Side-chain changes in a minibinder against a DUF4279 domain-containing protein

A tyrosine on one loop of the target, a DUF4279 domain-containing protein, was the landmark of this site. The 82-residue starting minibinder gathered a strand, a loop and two helices around it, while its third helix also lay across the target's neighbouring strands. All the structures here were computed, and each effect on binding was a model's judgement of the predicted interface, with nothing measured.

Target sequence: MNKTLSHSYVYFALQGDDFDPNEVTIALGIEPTDSWKKGDKGRYIPNQKFASWMWSTGKGKESIFLEKLVEEVIDKFGDKVEVINKLKYDYQLTSVLEIVMYIDVNTEESTPALGHNLKTIEFLYQTQTVTDVDIYRYDSAETEE

Starting binder: GAEKLSLTPKPGQYEDLTKARRKEIKSYLEKNPEGRSINLVLGDDVHEIALEPEDLDNEEDVEELLATFRYLIKYSAPKAQQ

In silico complex, binder last:
Amino acid sequence: MNKTLSHSYVYFALQGDDFDPNEVTIALGIEPTDSWKKGDKGRYIPNQKFASWMWSTGKGKESIFLEKLVEEVIDKFGDKVEVINKLKYDYQLTSVLEIVMYIDVNTEESTPALGHNLKTIEFLYQTQTVTDVDIYRYDSAETEE
Amino acid sequence: GAEKLSLTPKPGQYEDLTKARRKEIKSYLEKNPEGRSINLVLGDDVHEIALEPEDLDNEEDVEELLATFRYLIKYSAPKAQQ
């Protein structure tokens, strides 16, 4: 059984109160990695509080290359700015670029570097997309469990 | 205790479920098998989180739970603005 060392993922999400995520899929021509409607049963909550459409990079052994993960998302959506903005206006959506990091403090691996190049900044500004970063640290030398 | 366990992050903070916190939650759920839930308190919003003690045993389940917390924080944020 392999322990999971440090890993990260990045997703782009469009979120709103009560929209149909399938409309986003159709408009973008991109299948989401996850989506739900308001009211759908969630694993930990009885009813989803708002609707969401999201596309995430994979989680894996390349997690220390955050710039590549961000680039993957920006490359996926970079030619969709006008479509994204129309969806946001038509359905009153918000957009987020989410960066999630799980960092093992007891590895020899370097802490991931995070920065945004101008291409990323341009996309975020043009789509009025907020960025959010969640960093979770764990200590693999702590007693397992 | 006897009262329902509540997680109350301060405004501008999020719950990251440290190992100590996971042990606290797991112990609570095991002692209170009826109903199996905790509360996430975000300003005036109280969200009931249904989970089993086993959901805290591996990182994949904890990550899904953290994603649920992030989702709820976004739902509550416009109401909890300061």

That tyrosine was target Y44. Below, target residues are always labelled as such, and the rest belong to the binder. Each round modified the template, meaning the best design up to that point.

Round 1 made I49V in strand 2, and with it the binder was predicted to attach about as firmly as the start. Isoleucine had only grazed target Y44 and I45, and valine still grazed the tyrosine, so there was probably little to lose. The start remained the template.

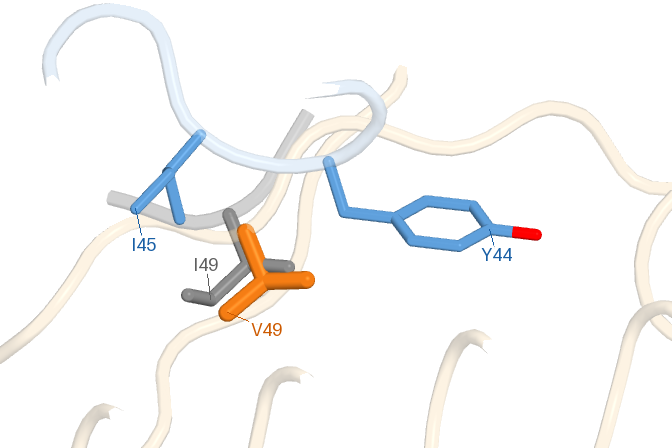
I49V beside target Y44 and I45, with the old side chain gray, the new one orange and target residues blue. Dashes in these pictures mark polar contacts in a single prediction; a bond that most other predictions lack is treated as absent in the text.

In round 2, the K19H variant showed essentially unchanged predicted binding. Histidine rested against target E142 from helix 1, as lysine had, and the change was not kept.

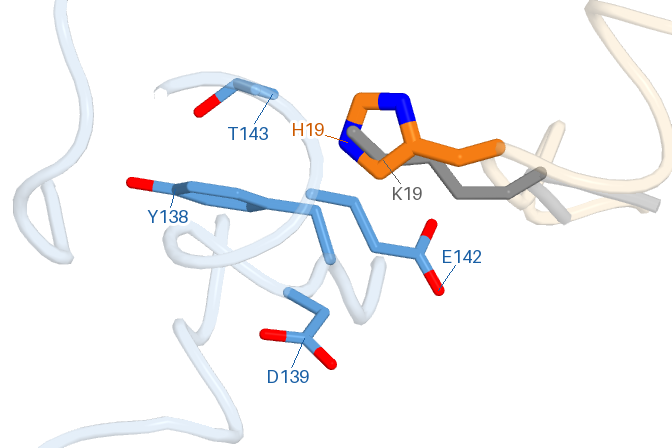
K19H with target Y138, D139, E142 and T143.

Round 3 tried K23R, also in helix 1, and the modelled grip was no tighter or looser than before. Lysine had lacked a lasting contact, whereas arginine formed a salt bridge with target E142 and a hydrogen bond to the backbone of target T143. Bonds so near the end of the target chain may be worth little. The template stayed.

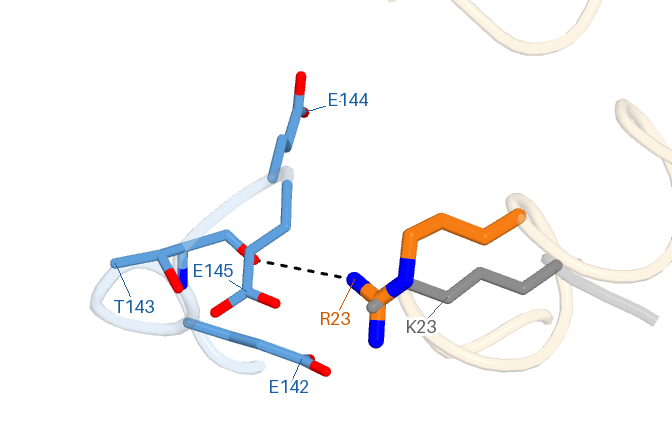
K23R with target E142, T143, E144 and E145.

Carrying D16N and D61N in round 4, the binder was expected to attach more firmly. Loop residue 16 stayed against target Y136 and added a hydrogen bond to the backbone of target R137. In helix 3, residue 61 exchanged its salt bridge with target R43 for a hydrogen bond and kept its backbone bond to target Y44. Both changes removed a negative charge while preserving shape, and either could have supplied the gain. The pair entered the template.

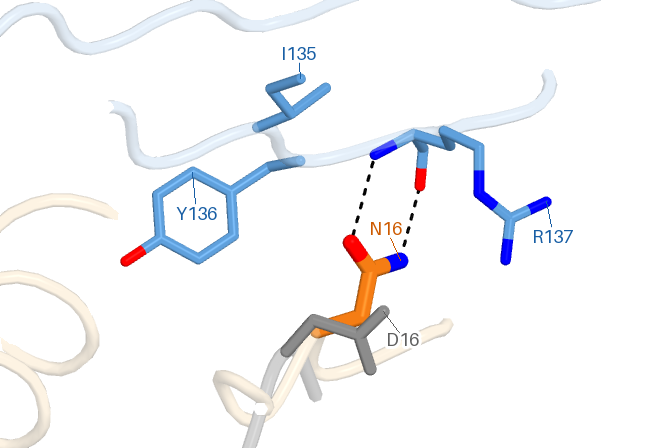
D16N with target I135, Y136 and R137.

Round 5's variant, R70E with L72I in helix 3, showed about the same computed binding. Arginine had hydrogen-bonded to target Y9, Y11 and Y136 and formed salt bridges with target E98 and D134. Of those bonds, glutamate kept only the one to target Y11, and it brought a like charge close to both acids. Residue 72 moved from target I45 and K49 to target F50. New contacts from V46, E48 and A50 may have offset the apparent cost. Neither change was kept.

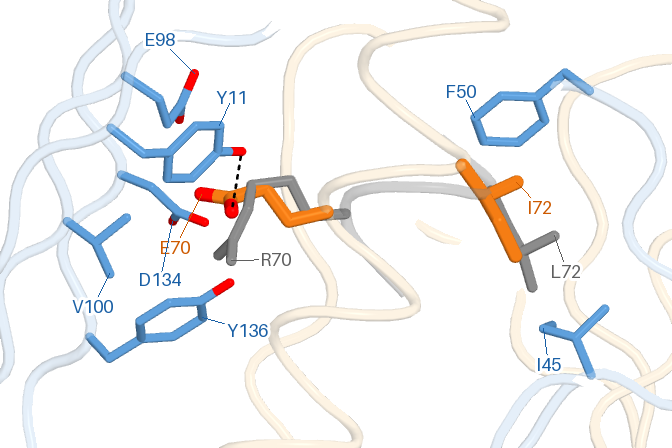
R70E and L72I with target Y11, I45, F50, E98, D134 and Y136.

With I49F in round 6, the predicted grip was much as before. The larger ring settled against target Y44, which isoleucine had only brushed, but D55 lost its salt bridge to target R43 and N61 its backbone bond to target Y44. Gains and losses plausibly cancelled, and I49 stayed.

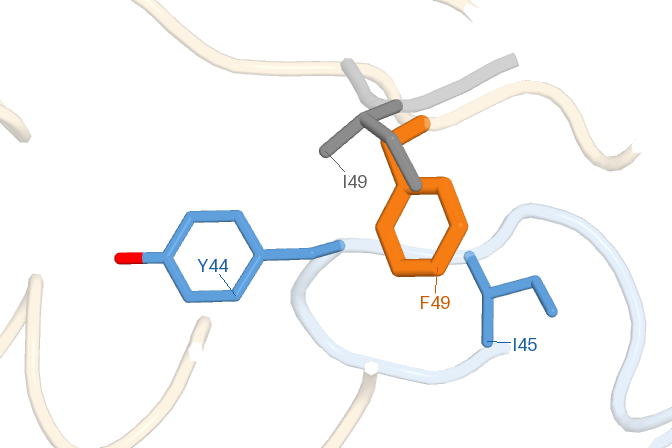
I49F with target Y44 and I45.

Round 7 combined K19M and Y75G, and the binder was predicted to hold with similar firmness. Methionine lay against target T143 as well as E142. In helix 3, glycine removed a ring that had leaned on target K49 and F50, leaving only a faint touch on the latter. The contacts did not readily explain why this was tolerated. The template was unchanged.

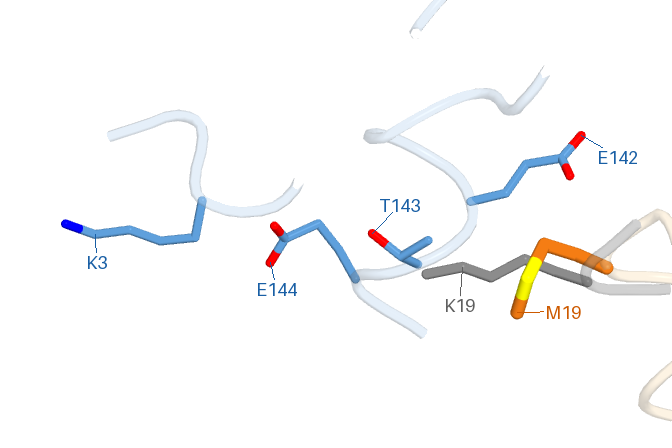
K19M with target K3, E142, T143 and E144.

In round 8, the K74N variant showed improved predicted binding and became the template. This helix 3 residue traded a salt bridge with target E98 for a hydrogen bond to it. Elsewhere, E48 and A50 came against target P46, and T68 against target I45, although N16 and Y71 lost some contacts. The short, neutral amide may have let the binder seat better than the long lysine did.

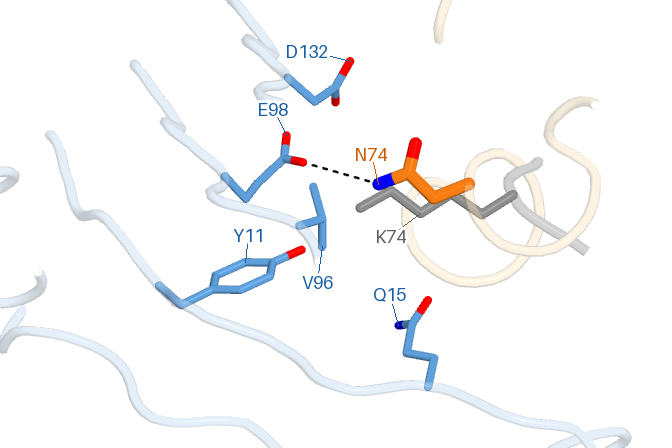
K74N with target Y11, Q15, V96, E98 and D132.

Round 9 paired E48F with D55I, and the modelled grip was far looser. In strand 2, residue 48 left target P46 and made a backbone hydrogen bond to target K49. In helix 2, isoleucine still touched target Y44 but could not replace aspartate's hydrogen bond to it. The whole binder also sat differently, so neither local loss could be singled out. Both changes were dropped.

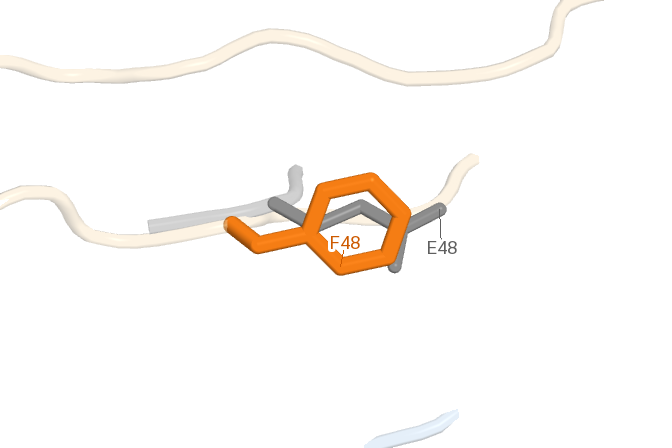
E48F, with the old binder laid onto the new pose and no target residue near enough to draw.

Carrying N61D and Y71S in round 10, the binder was expected to attach about equally firmly. Aspartate restored the salt bridge with target R43 and the backbone bond to target Y44. Further along helix 3, tyrosine had covered target Y11, W36 and M54, while serine reached only the tryptophan. The changes could have been individually harmless or could have offset each other. Neither went forward.

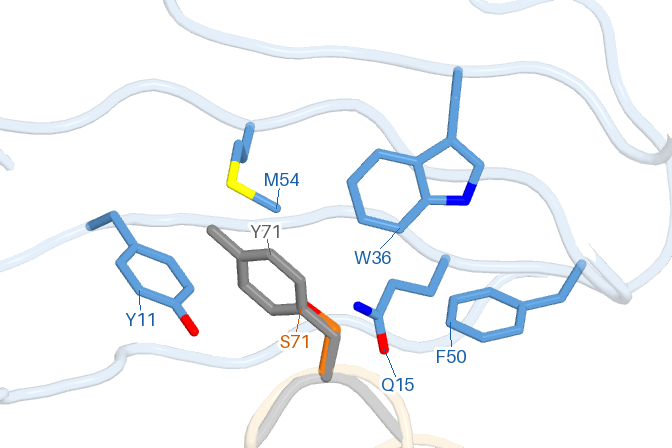
Y71S with target Y11, Q15, W36, F50 and M54.

Round 11's variant, N16P with P78M, showed improved computed binding. Residue 16 hardly met the target before or after. In helix 3, however, P78 had made no stable contact, and methionine reached target T94 and V96. Y75 also gained contact with target Q15, and K79 a salt bridge with target D17. A flexible, nonpolar side chain suits that patch of strand, and replacing proline may have steadied the helix, though P78M was never tested alone. Both changes joined the template.

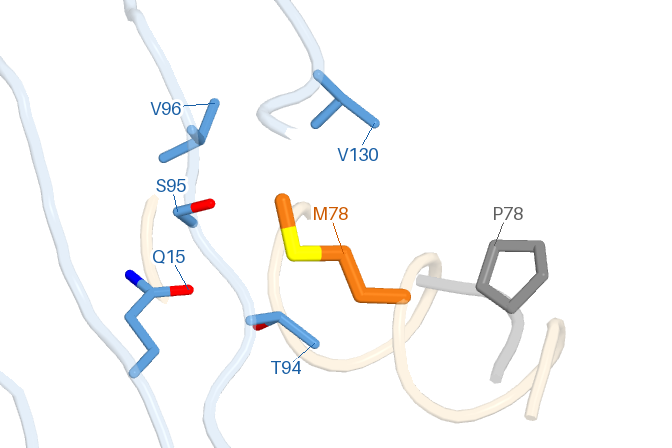
P78M with target Q15, T94, S95, V96 and V130, the old binder laid onto the new pose.

With N61E and A67I in round 12, the predicted grip was far looser, and the pair was discarded. Glutamate lost asparagine's hydrogen bond to target R43 and merely skimmed target Y44. Residue 67, in the same helix, remained in marginal contact with target Y9, while L66 came away from target Y102. Since aspartate had been tolerated at 61, glutamate's length or isoleucine's bulk seemed likelier causes than charge.

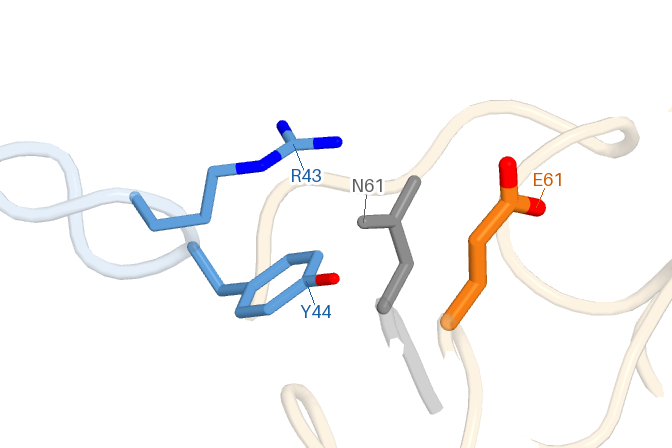
N61E with target R43 and Y44.

Round 13 introduced E63F and Y75R in helix 3, and the binder was predicted to attach much less firmly. Phenylalanine lay among target L5, H7, Y102 and Y138 but gave up glutamate's hydrogen bond to target H7 and salt bridge with target K59. Arginine kept much of tyrosine's packing, replaced its hydrogen bonds to target D17 with a salt bridge, and bonded to target T94. Position 75 had earlier tolerated glycine, which cast suspicion on E63F, although that was on an older template. Neither change was kept.

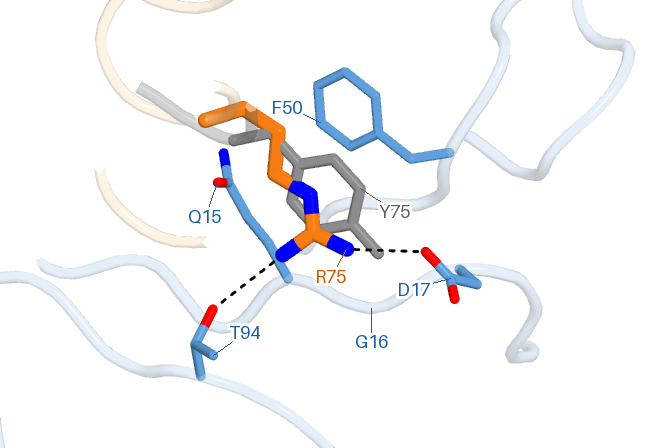
Y75R with target Q15, G16, D17, F50 and T94.

In round 14, the N61I variant showed sharply reduced predicted binding. Isoleucine pressed against target Y44 but could not hydrogen-bond to target R43. E48 and A50 also lost target P46, and L51 lost target Y44. This single change suggested that a short polar residue at 61 helped seat the binder against the whole loop. N61 stayed.

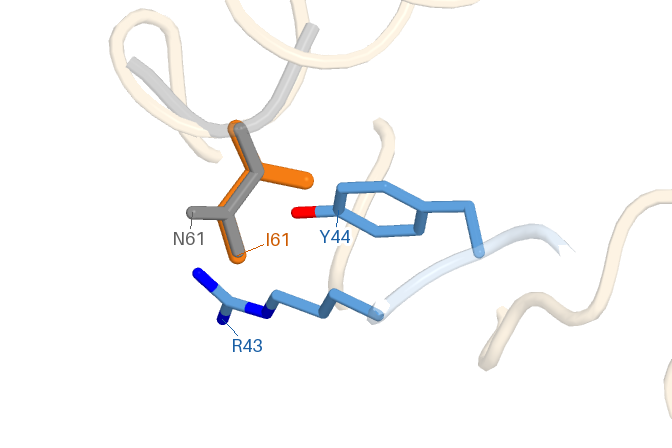
N61I with target R43 and Y44.

Round 15 made Y14N and T68Y, and the modelled grip was looser than the template's. Loop residue Y14 had lain across target D132 and D134, hydrogen-bonding to the former, whereas asparagine bonded to target D134 and Y136. In helix 3, residue 68 switched from target I45 to target Y44, and the contacts of E48 and A50 with target P46 disappeared. Losing one ring or crowding the target's loop with another could have been responsible. The template stood.

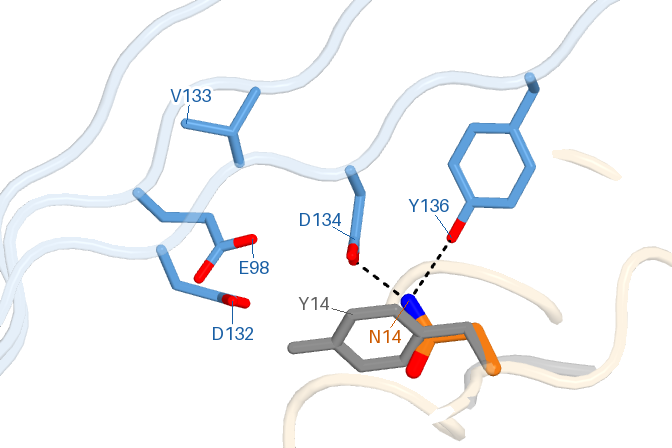
Y14N with target E98, D132, D134 and Y136.

Carrying Y14K and E48F in round 16, the binder was expected to attach less firmly. Lysine formed salt bridges with target D132 and D134 in place of tyrosine's hydrogen bond, and phenylalanine stayed on target P46. Meanwhile, Y75 and K79 lost bonds to target D17, which may have outweighed the new charge pairs. Neither change was isolated, and neither was kept.

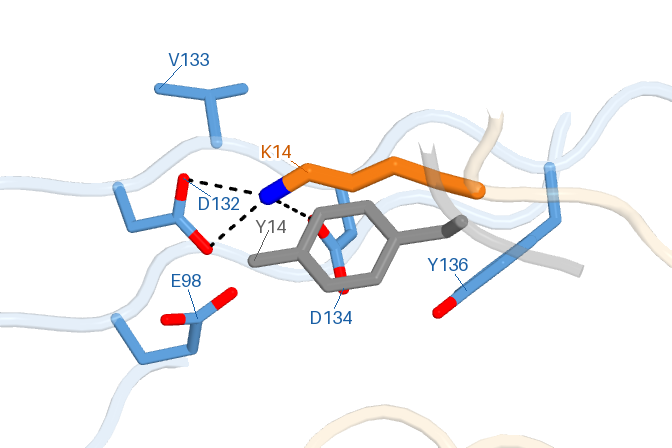
Y14K with target E98, D132, D134 and Y136.

The best design was therefore the round 11 template, which differed from the start by D16P, D61N, K74N and P78M. It was predicted to bind far better than the start, and its interface was modelled with confidence.

Final binder: GAEKLSLTPKPGQYEPLTKARRKEIKSYLEKNPEGRSINLVLGDDVHEIALEPEDLDNEENVEELLATFRYLINYSAMKAQQ

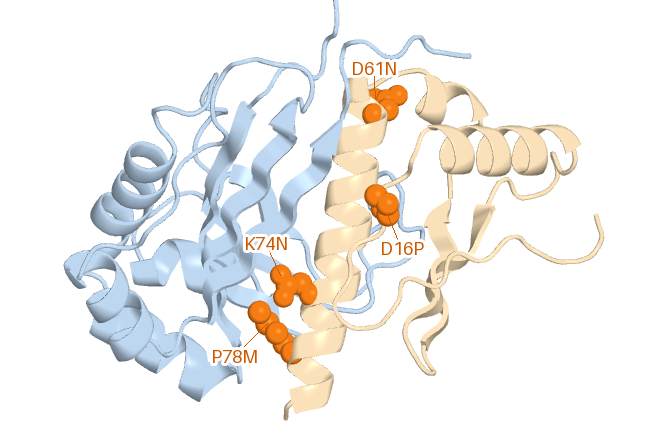
The final complex, with the target pale blue, the binder pale orange and side chains that differ from the start as orange spheres.

For this target, the predictions favored an interface carried by helix 3. The clearest preferences were a short polar side chain at 61, facing target R43, and asparagine over lysine at 74, facing target E98. Paired changes gave less direct support to methionine at 78 against target T94 and V96, glutamate at 63 by target H7 and K59, and tyrosine at 14 over target D132 and D134. R70, Y71 and Y75 made broad contacts, yet each was replaced in one paired variant without a clear predicted cost.

The predictions argued against isoleucine at 61 and, less certainly, against glutamate there or larger, more hydrophobic residues at 48, 55, 63, 67 and 68. Added contacts near the target's acidic tail brought no predicted benefit, and extra salt bridges were no guarantee of one. The models tended to favor compact polar groups around the target's R43 and Y44 loop, with nonpolar contact at the far end of helix 3.